# Redesigning a minibinder against Schistosoma Tim17-A

The target is the mitochondrial import inner membrane translocase subunit Tim17-A from Schistosoma.

Target sequence: MDDTVGPAAYVLFDELYTKEKVFRSIITSNKTLNIRLLGRFSAFKADSNLVELLSPFQGGAIPCVIVNVKYLTENQKQCFSSQTANERLIQFIGELSISDDKKHYHLTAFSFTFMDGVSLDLYRTVTKITRSYIAYLPSL

Starting minibinder: DRLEELKKLLKERREIVKKKLAEKGKDPKLEKQLKALDILIKIVDLIMAGNPDNAMKFISDYEEYAEVAEQILEKIEKENQ

Predicted structure:
Amino acid sequence: MDDTVGPAAYVLFDELYTKEKVFRSIITSNKTLNIRLLGRFSAFKADSNLVELLSPFQGGAIPCVIVNVKYLTENQKQCFSSQTANERLIQFIGELSISDDKKHYHLTAFSFTFMDGVSLDLYRTVTKITRSYIAYLPSL
Amino acid sequence: DRLEELKKLLKERREIVKKKLAEKGKDPKLEKQLKALDILIKIVDLIMAGNPDNAMKFISDYEEYAEVAEQILEKIEKENQ
């Protein structure tokens, strides 16, 4: 049993790329990195159990994150096959990794929550409060 | 402990805004600041109770206060360097 029981860190989608060196360093150090990531649902490839997750924030060409949902139940996965899932805000909790070709972040999901109606500005603010006063990540 | 300090600072600022509002009477900017302070205090309480996900859901109805709330937090951070 590995030591993966720690709390999942709140990570803003754009930080994966503005602080990329930090995230890549943690991942390559063989530490388990569990995160909470808010994104916008884009696509579900049911045959491969992959969800394409886009940045919820406006601006820039921010790469997508590939979410592996193989550990979710079939009832949970049905949420992604509905046409009503398109472009909805969703928070995944999972283990962050890098694809074999080193071009994309992958997230192996343990759970998710639709976050309809959430204010993106307040989500960013609450994330900063949480991390400023509860240290989930190594020093930045 | 650091969340307790943030809560204390937010409450102190709320009292300052309440006093200014009483002196000026109706002031939409001060009223918005007062509401934003109430929202921030509740967010801190939810995080302290171990419910940061519930804090995230709580803010879904309060997008119009987001900018003011961020400005308040920036002022507190600058004043407490």

Every structure and outcome here is a computed prediction, and none has been measured in an experiment.

## L6P and I59L

The first mutant changes L6 in the binder's first helix and I59 in its third. Neither has known contacts, because the starting design cannot be placed reliably on the target.

The pair is predicted to bind worse, and its placement is equally uncertain. Proline tends to break helices, which could explain the loss, but the two effects cannot be separated.

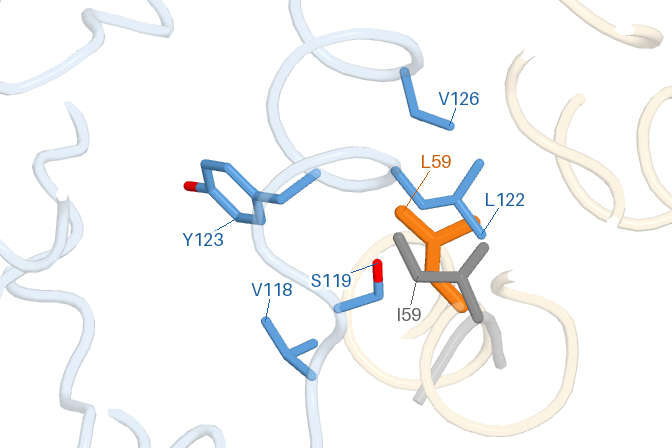
I59L near target V118, S119, L122, Y123 and V126, with the old side chain gray, the new one orange and target residues blue. In every panel, a dashed line is a polar contact in that particular model; a bond that most other predictions lack is treated as absent in the text.

## R2W

Near the binder's N-terminus, charged R2, which has no established partner, becomes a bulky tryptophan.

This mutant scores below the starting design. It too lacks a dependable binding mode, so there are no contacts to explain the result.

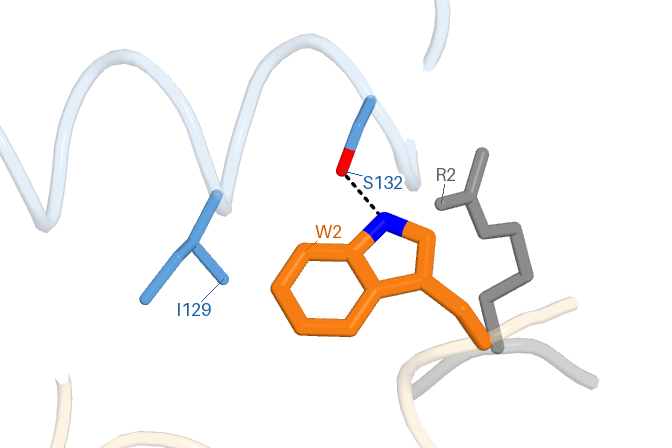
R2W beside target I129 and S132, with the old binder laid onto the new pose.

## L6I and I59T

Binder L6 becomes isoleucine and I59 the smaller, polar threonine, again with no reliable earlier contacts to go on.

The combination is predicted to bind better and becomes the best design so far. An interface now emerges: I6 grazes target Y133, while T59 hydrogen bonds to the backbone of target S119 and rests against L122. Threonine may suit this junction of target loop and helix because it offers both a hydroxyl and a methyl group, though neither substitution is tested alone.

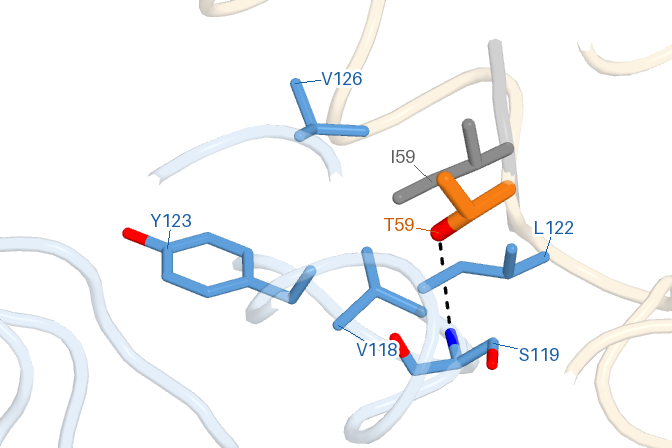
I59T with target V118, S119, L122, Y123 and V126.

## M56I

M56, in the binder's third helix, lies against target Y10, Y123, V126 and T127. This mutant gives it a shorter, branched side chain.

Isoleucine is predicted to be advantageous and is carried forward. It keeps Y10, Y123 and V126, gives up T127, and picks up M115 and V118 in the target's loop. A compact, less flexible side chain probably fits this hydrophobic patch more snugly.

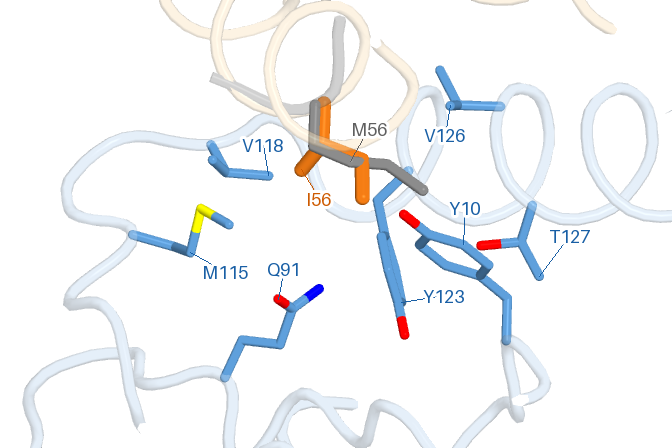
M56I among target Y10, M115, V118, Y123, V126 and T127.

## L3F

Binder L3, in the first helix, leans on target Y133. Phenylalanine puts an aromatic ring in its place.

The mutant scores far below the best design so far and no longer settles convincingly on the target. Two aromatic rings can pair well, but this spot may lack room for anything wider and stiffer than leucine.

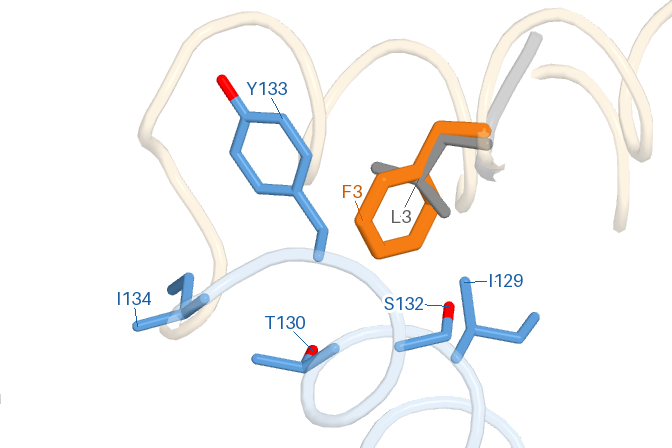
L3F near target I129, T130, Y133 and I134, with the mutant laid onto the earlier design's pose.

## E63R

In the binder's fourth helix, E63 touches and hydrogen bonds to target S119, close to the like charge of D121. Arginine reverses its charge.

The substitution is predicted to be very damaging, and the binding mode becomes uncertain. Any attraction to D121 seems insufficient to compensate. Arginine is long and its side chain cannot accept a hydrogen bond, so it probably makes a poor partner for S119.

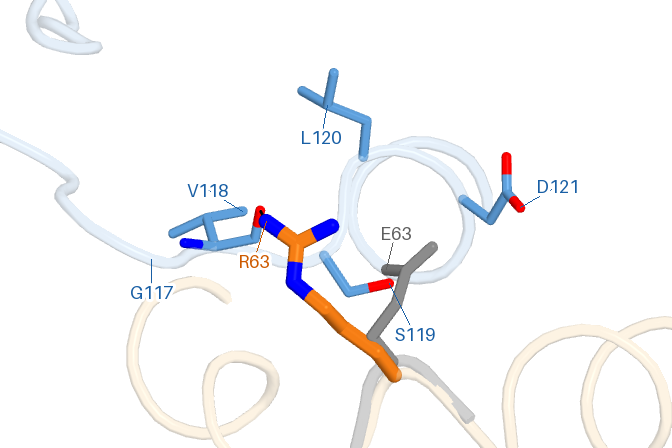
E63R beside target S119, L120 and D121.

## T59H

Binder T59, which bonds to the backbone of target S119 and touches L122, becomes histidine.

This is predicted to be tolerated, with no clear gain, so threonine stays. H59 only brushes target G117, and the binder shifts. Binder L3, I6 and I43 gain contacts with target I134, Y133 and L122, respectively, while binder R2, I43 and I56 lose S132, V126 and M115. The gains may offset the losses, which suggests that threonine's hydrogen bond is dispensable in a different arrangement.

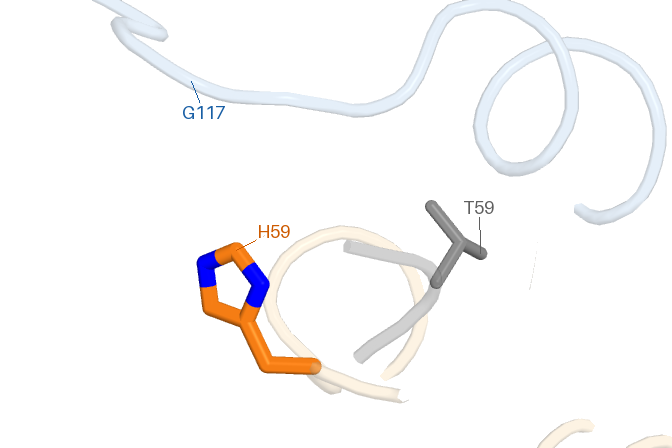
T59H near target G117, with the old binder laid onto the new pose.

## P52R

P52, early in the binder's third helix, nestles against target Y10 and T130. The mutant replaces it with arginine.

It is predicted to bind far worse, with no trustworthy placement. Proline probably both starts the helix neatly and fills a small space, two jobs that a long, charged side chain would do less well.

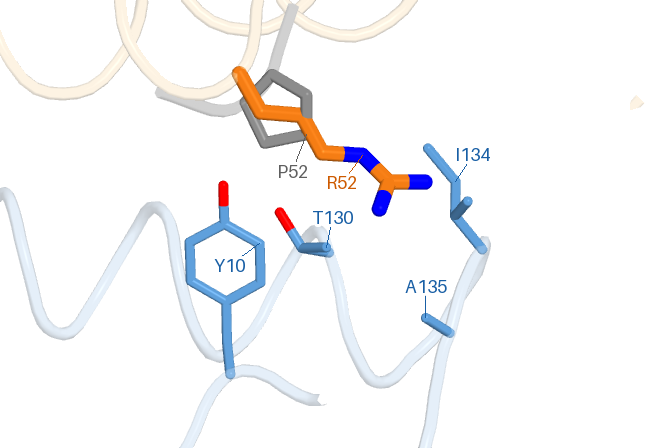
P52R with target Y10, T130, I134 and A135.

## D1F and A66I

Both substitutions add hydrophobic bulk. Binder D1, at the chain's tip, lightly touches target Y133, and A66, in the fourth helix, sits against target L122.

Together they score far below the best design so far, and the binder's position becomes unclear. Isoleucine may crowd L122, but the new phenylalanine could also be responsible.

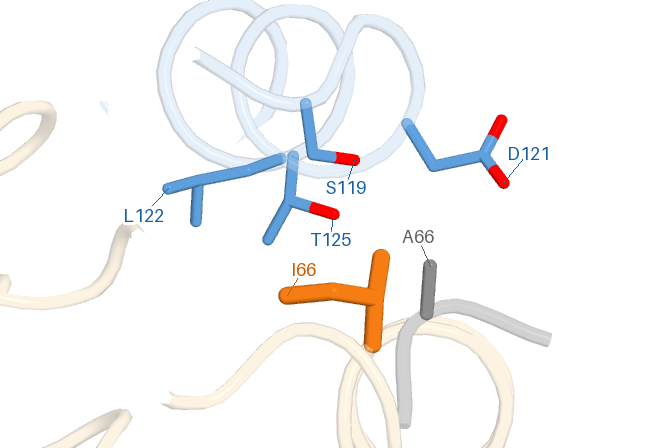
A66I near target S119, D121, L122 and T125.

## E63D

Binder E63, the hydrogen-bond partner of target S119 and a neighbor of D121, is shortened by one carbon while keeping its charge.

Aspartate is predicted to be helpful and joins the best design so far. Its contacts are the same, including the nearby negative charge, so they do not explain the gain. One possibility is that the shorter side chain presents its carboxylate to S119 with less freedom to wander, a role arginine could not fill.

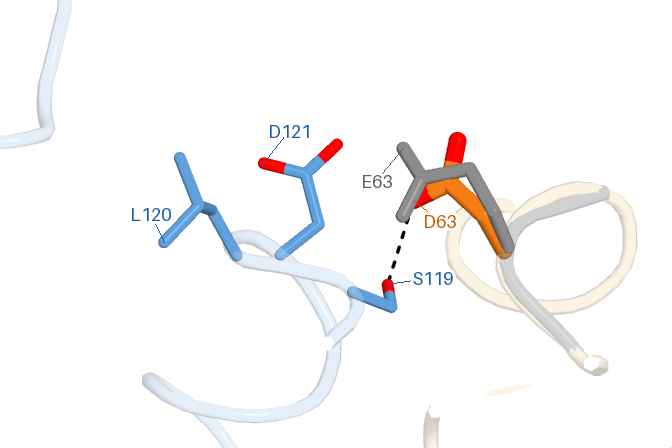
E63D beside target S119, L120 and D121.

## A66P

Binder A66, which rests on target L122, changes to proline with no accompanying substitution.

The prediction is that this is strongly harmful. P66 touches target D121 instead, and losses spread along the interface: binder P52 leaves T130, D53 loses its hydrogen bond to Q91, and T59 loses its bond to the S119 backbone. Proline likely distorts the fourth helix and unseats the third with it.

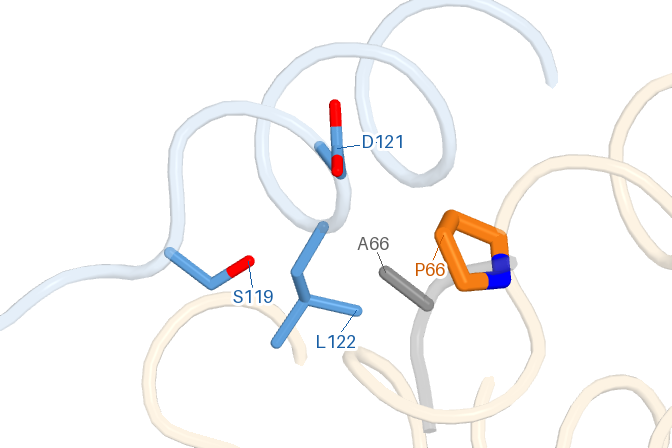
A66P with target S119, D121 and L122.

## I47H and D63M

I47, in the binder's second helix, contacts target I129 and T130, while binder D63 hydrogen bonds to target S119. The first becomes more polar and the second nonpolar.

This mutant is predicted to bind much worse and cannot be positioned with confidence. Histidine may suit the surface around I129 poorly, and methionine has no carboxylate for S119. Either or both could account for the loss.

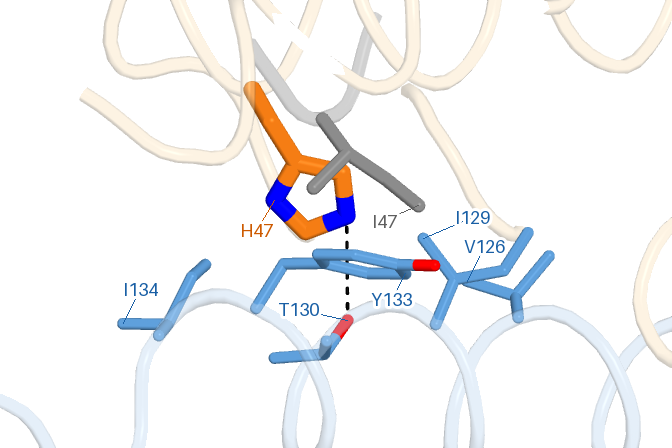
I47H near target V126, I129, T130, Y133 and I134.

## T59W

Tryptophan, the largest side chain, replaces binder T59 next to target S119 and L122.

The result scores far below the best design so far. W59 finds no lasting partner, and binder I43, K57 and D63 lose close contact with target V126, M115 and S119, respectively. Histidine also gave up threonine's contacts without a predicted penalty, so the likelier problem is bulk that a shift cannot accommodate.

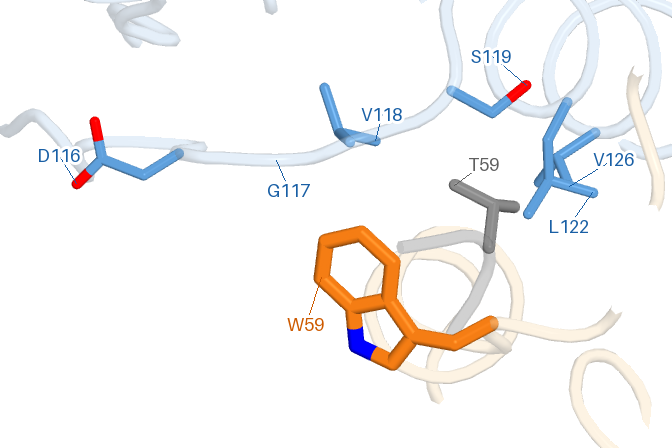
T59W with target G117, V118, S119, L122 and V126.

## A55S

A55, in the binder's third helix, only skims target V126. Serine adds a single hydroxyl group.

Even this small substitution is predicted to be severely damaging, leaving no reliable binding mode. So light a contact hardly explains that. The hydroxyl may be unwelcome in nonpolar surroundings, or serine may weaken the helix.

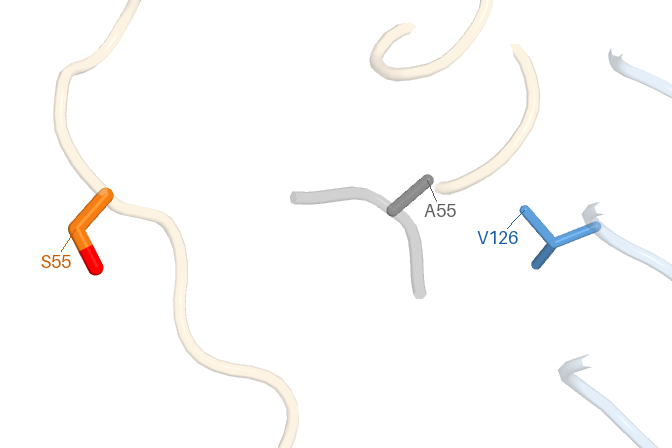
A55S beside target V126, with the mutant laid onto the earlier design's pose.

## L37A

L37, in the binder's second helix, makes no consistent contact with the target. Here it is trimmed to alanine.

The substitution is predicted to be harmless but brings no clear benefit, so leucine remains. A37 is also out of contact, which probably explains why little changes.

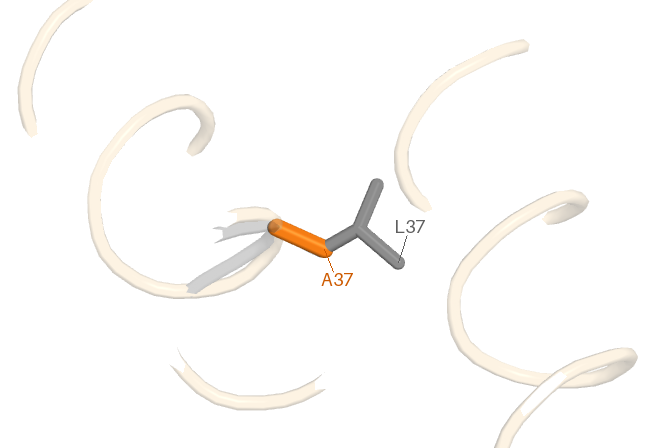
L37A, with no target residue close enough to draw.

## K11E and S60K

K11, in the binder's first helix, has no regular target partner. S60, in the loop after the third helix, brushes the target's loop from D116 to S119.

The double mutant scores above the best design so far, and both substitutions are kept. E11 stays clear of the target, K60 lies against target G117, and binder D61 gains a backbone-to-backbone hydrogen bond with that glycine. Closer pairing of the two loops is a plausible reason, although a contribution from K11E cannot be excluded.

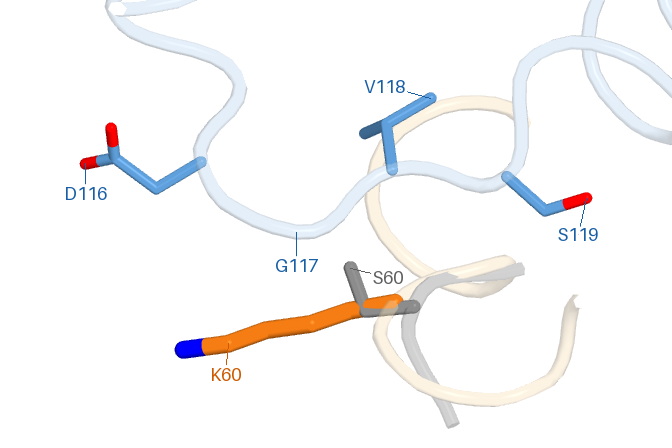
S60K along target D116, G117, V118 and S119.

## L21I

Binder L21, a first-helix residue with no persistent target contact, becomes its isomer isoleucine.

The mutant scores about level with the best design so far and is not kept. I21 does not engage the target either, so a neutral result is understandable.

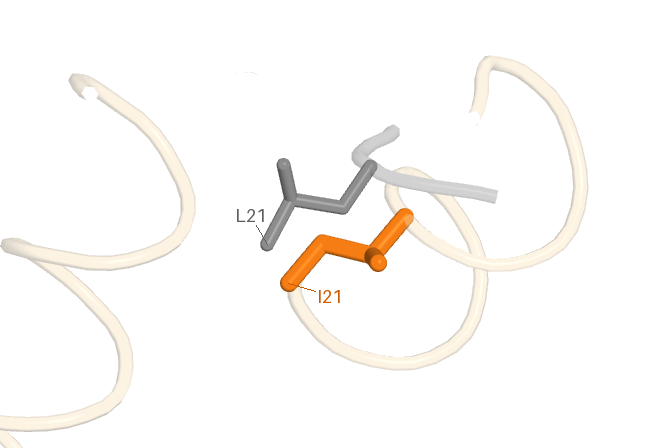
L21I, with no target residue near enough to show.

## The resulting design

The best design overall carries L6I, K11E, M56I, I59T, S60K and E63D. It is predicted to bind far better than the starting design, with a confidently modelled interface.

Final sequence: DRLEEIKKLLEERREIVKKKLAEKGKDPKLEKQLKALDILIKIVDLIMAGNPDNAIKFTKDYDEYAEVAEQILEKIEKENQ

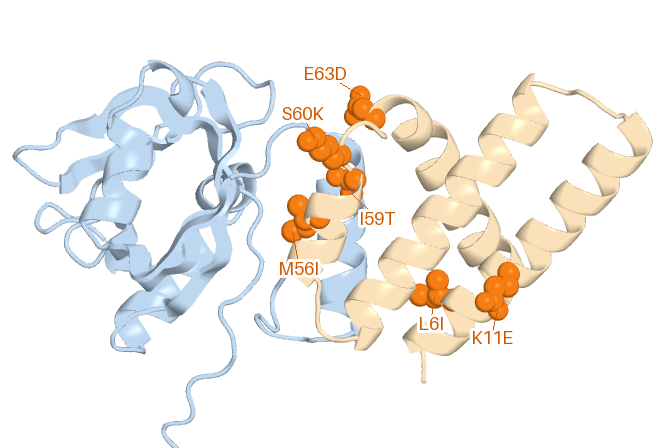
The final complex, with the target pale blue, the binder pale orange and side chains that differ from the start as orange spheres.

## What this target wants from a binder

The predictions favor compact nonpolar side chains along the target helix that includes L122 and Y133. Binder I56 is central, reaching target Y10, M115, V118, Y123 and V126. Around it, binder I43 meets V126, I47 meets I129 and T130, P52 meets Y10 and T130, L3 meets Y133, and A66 meets D121 and L122.

Polar contacts flank this patch. Binder D53 hydrogen bonds to target Y10 and Q91 and forms a salt bridge with R36, though it is never varied. Along the target's loop, binder K57 touches M115, K60 and the D61 backbone engage G117, and T59 and D63 hydrogen bond to S119. Position 59 accepts threonine or histidine, while 63 does best with a short acid despite target D121 nearby.

In the binder, the predictions argue against phenylalanine at 3, arginine at 52 or 63, serine at 55, tryptophan at 59 and proline at 66. Away from the interface, the substitutions tried at 21 and 37 make little predicted difference.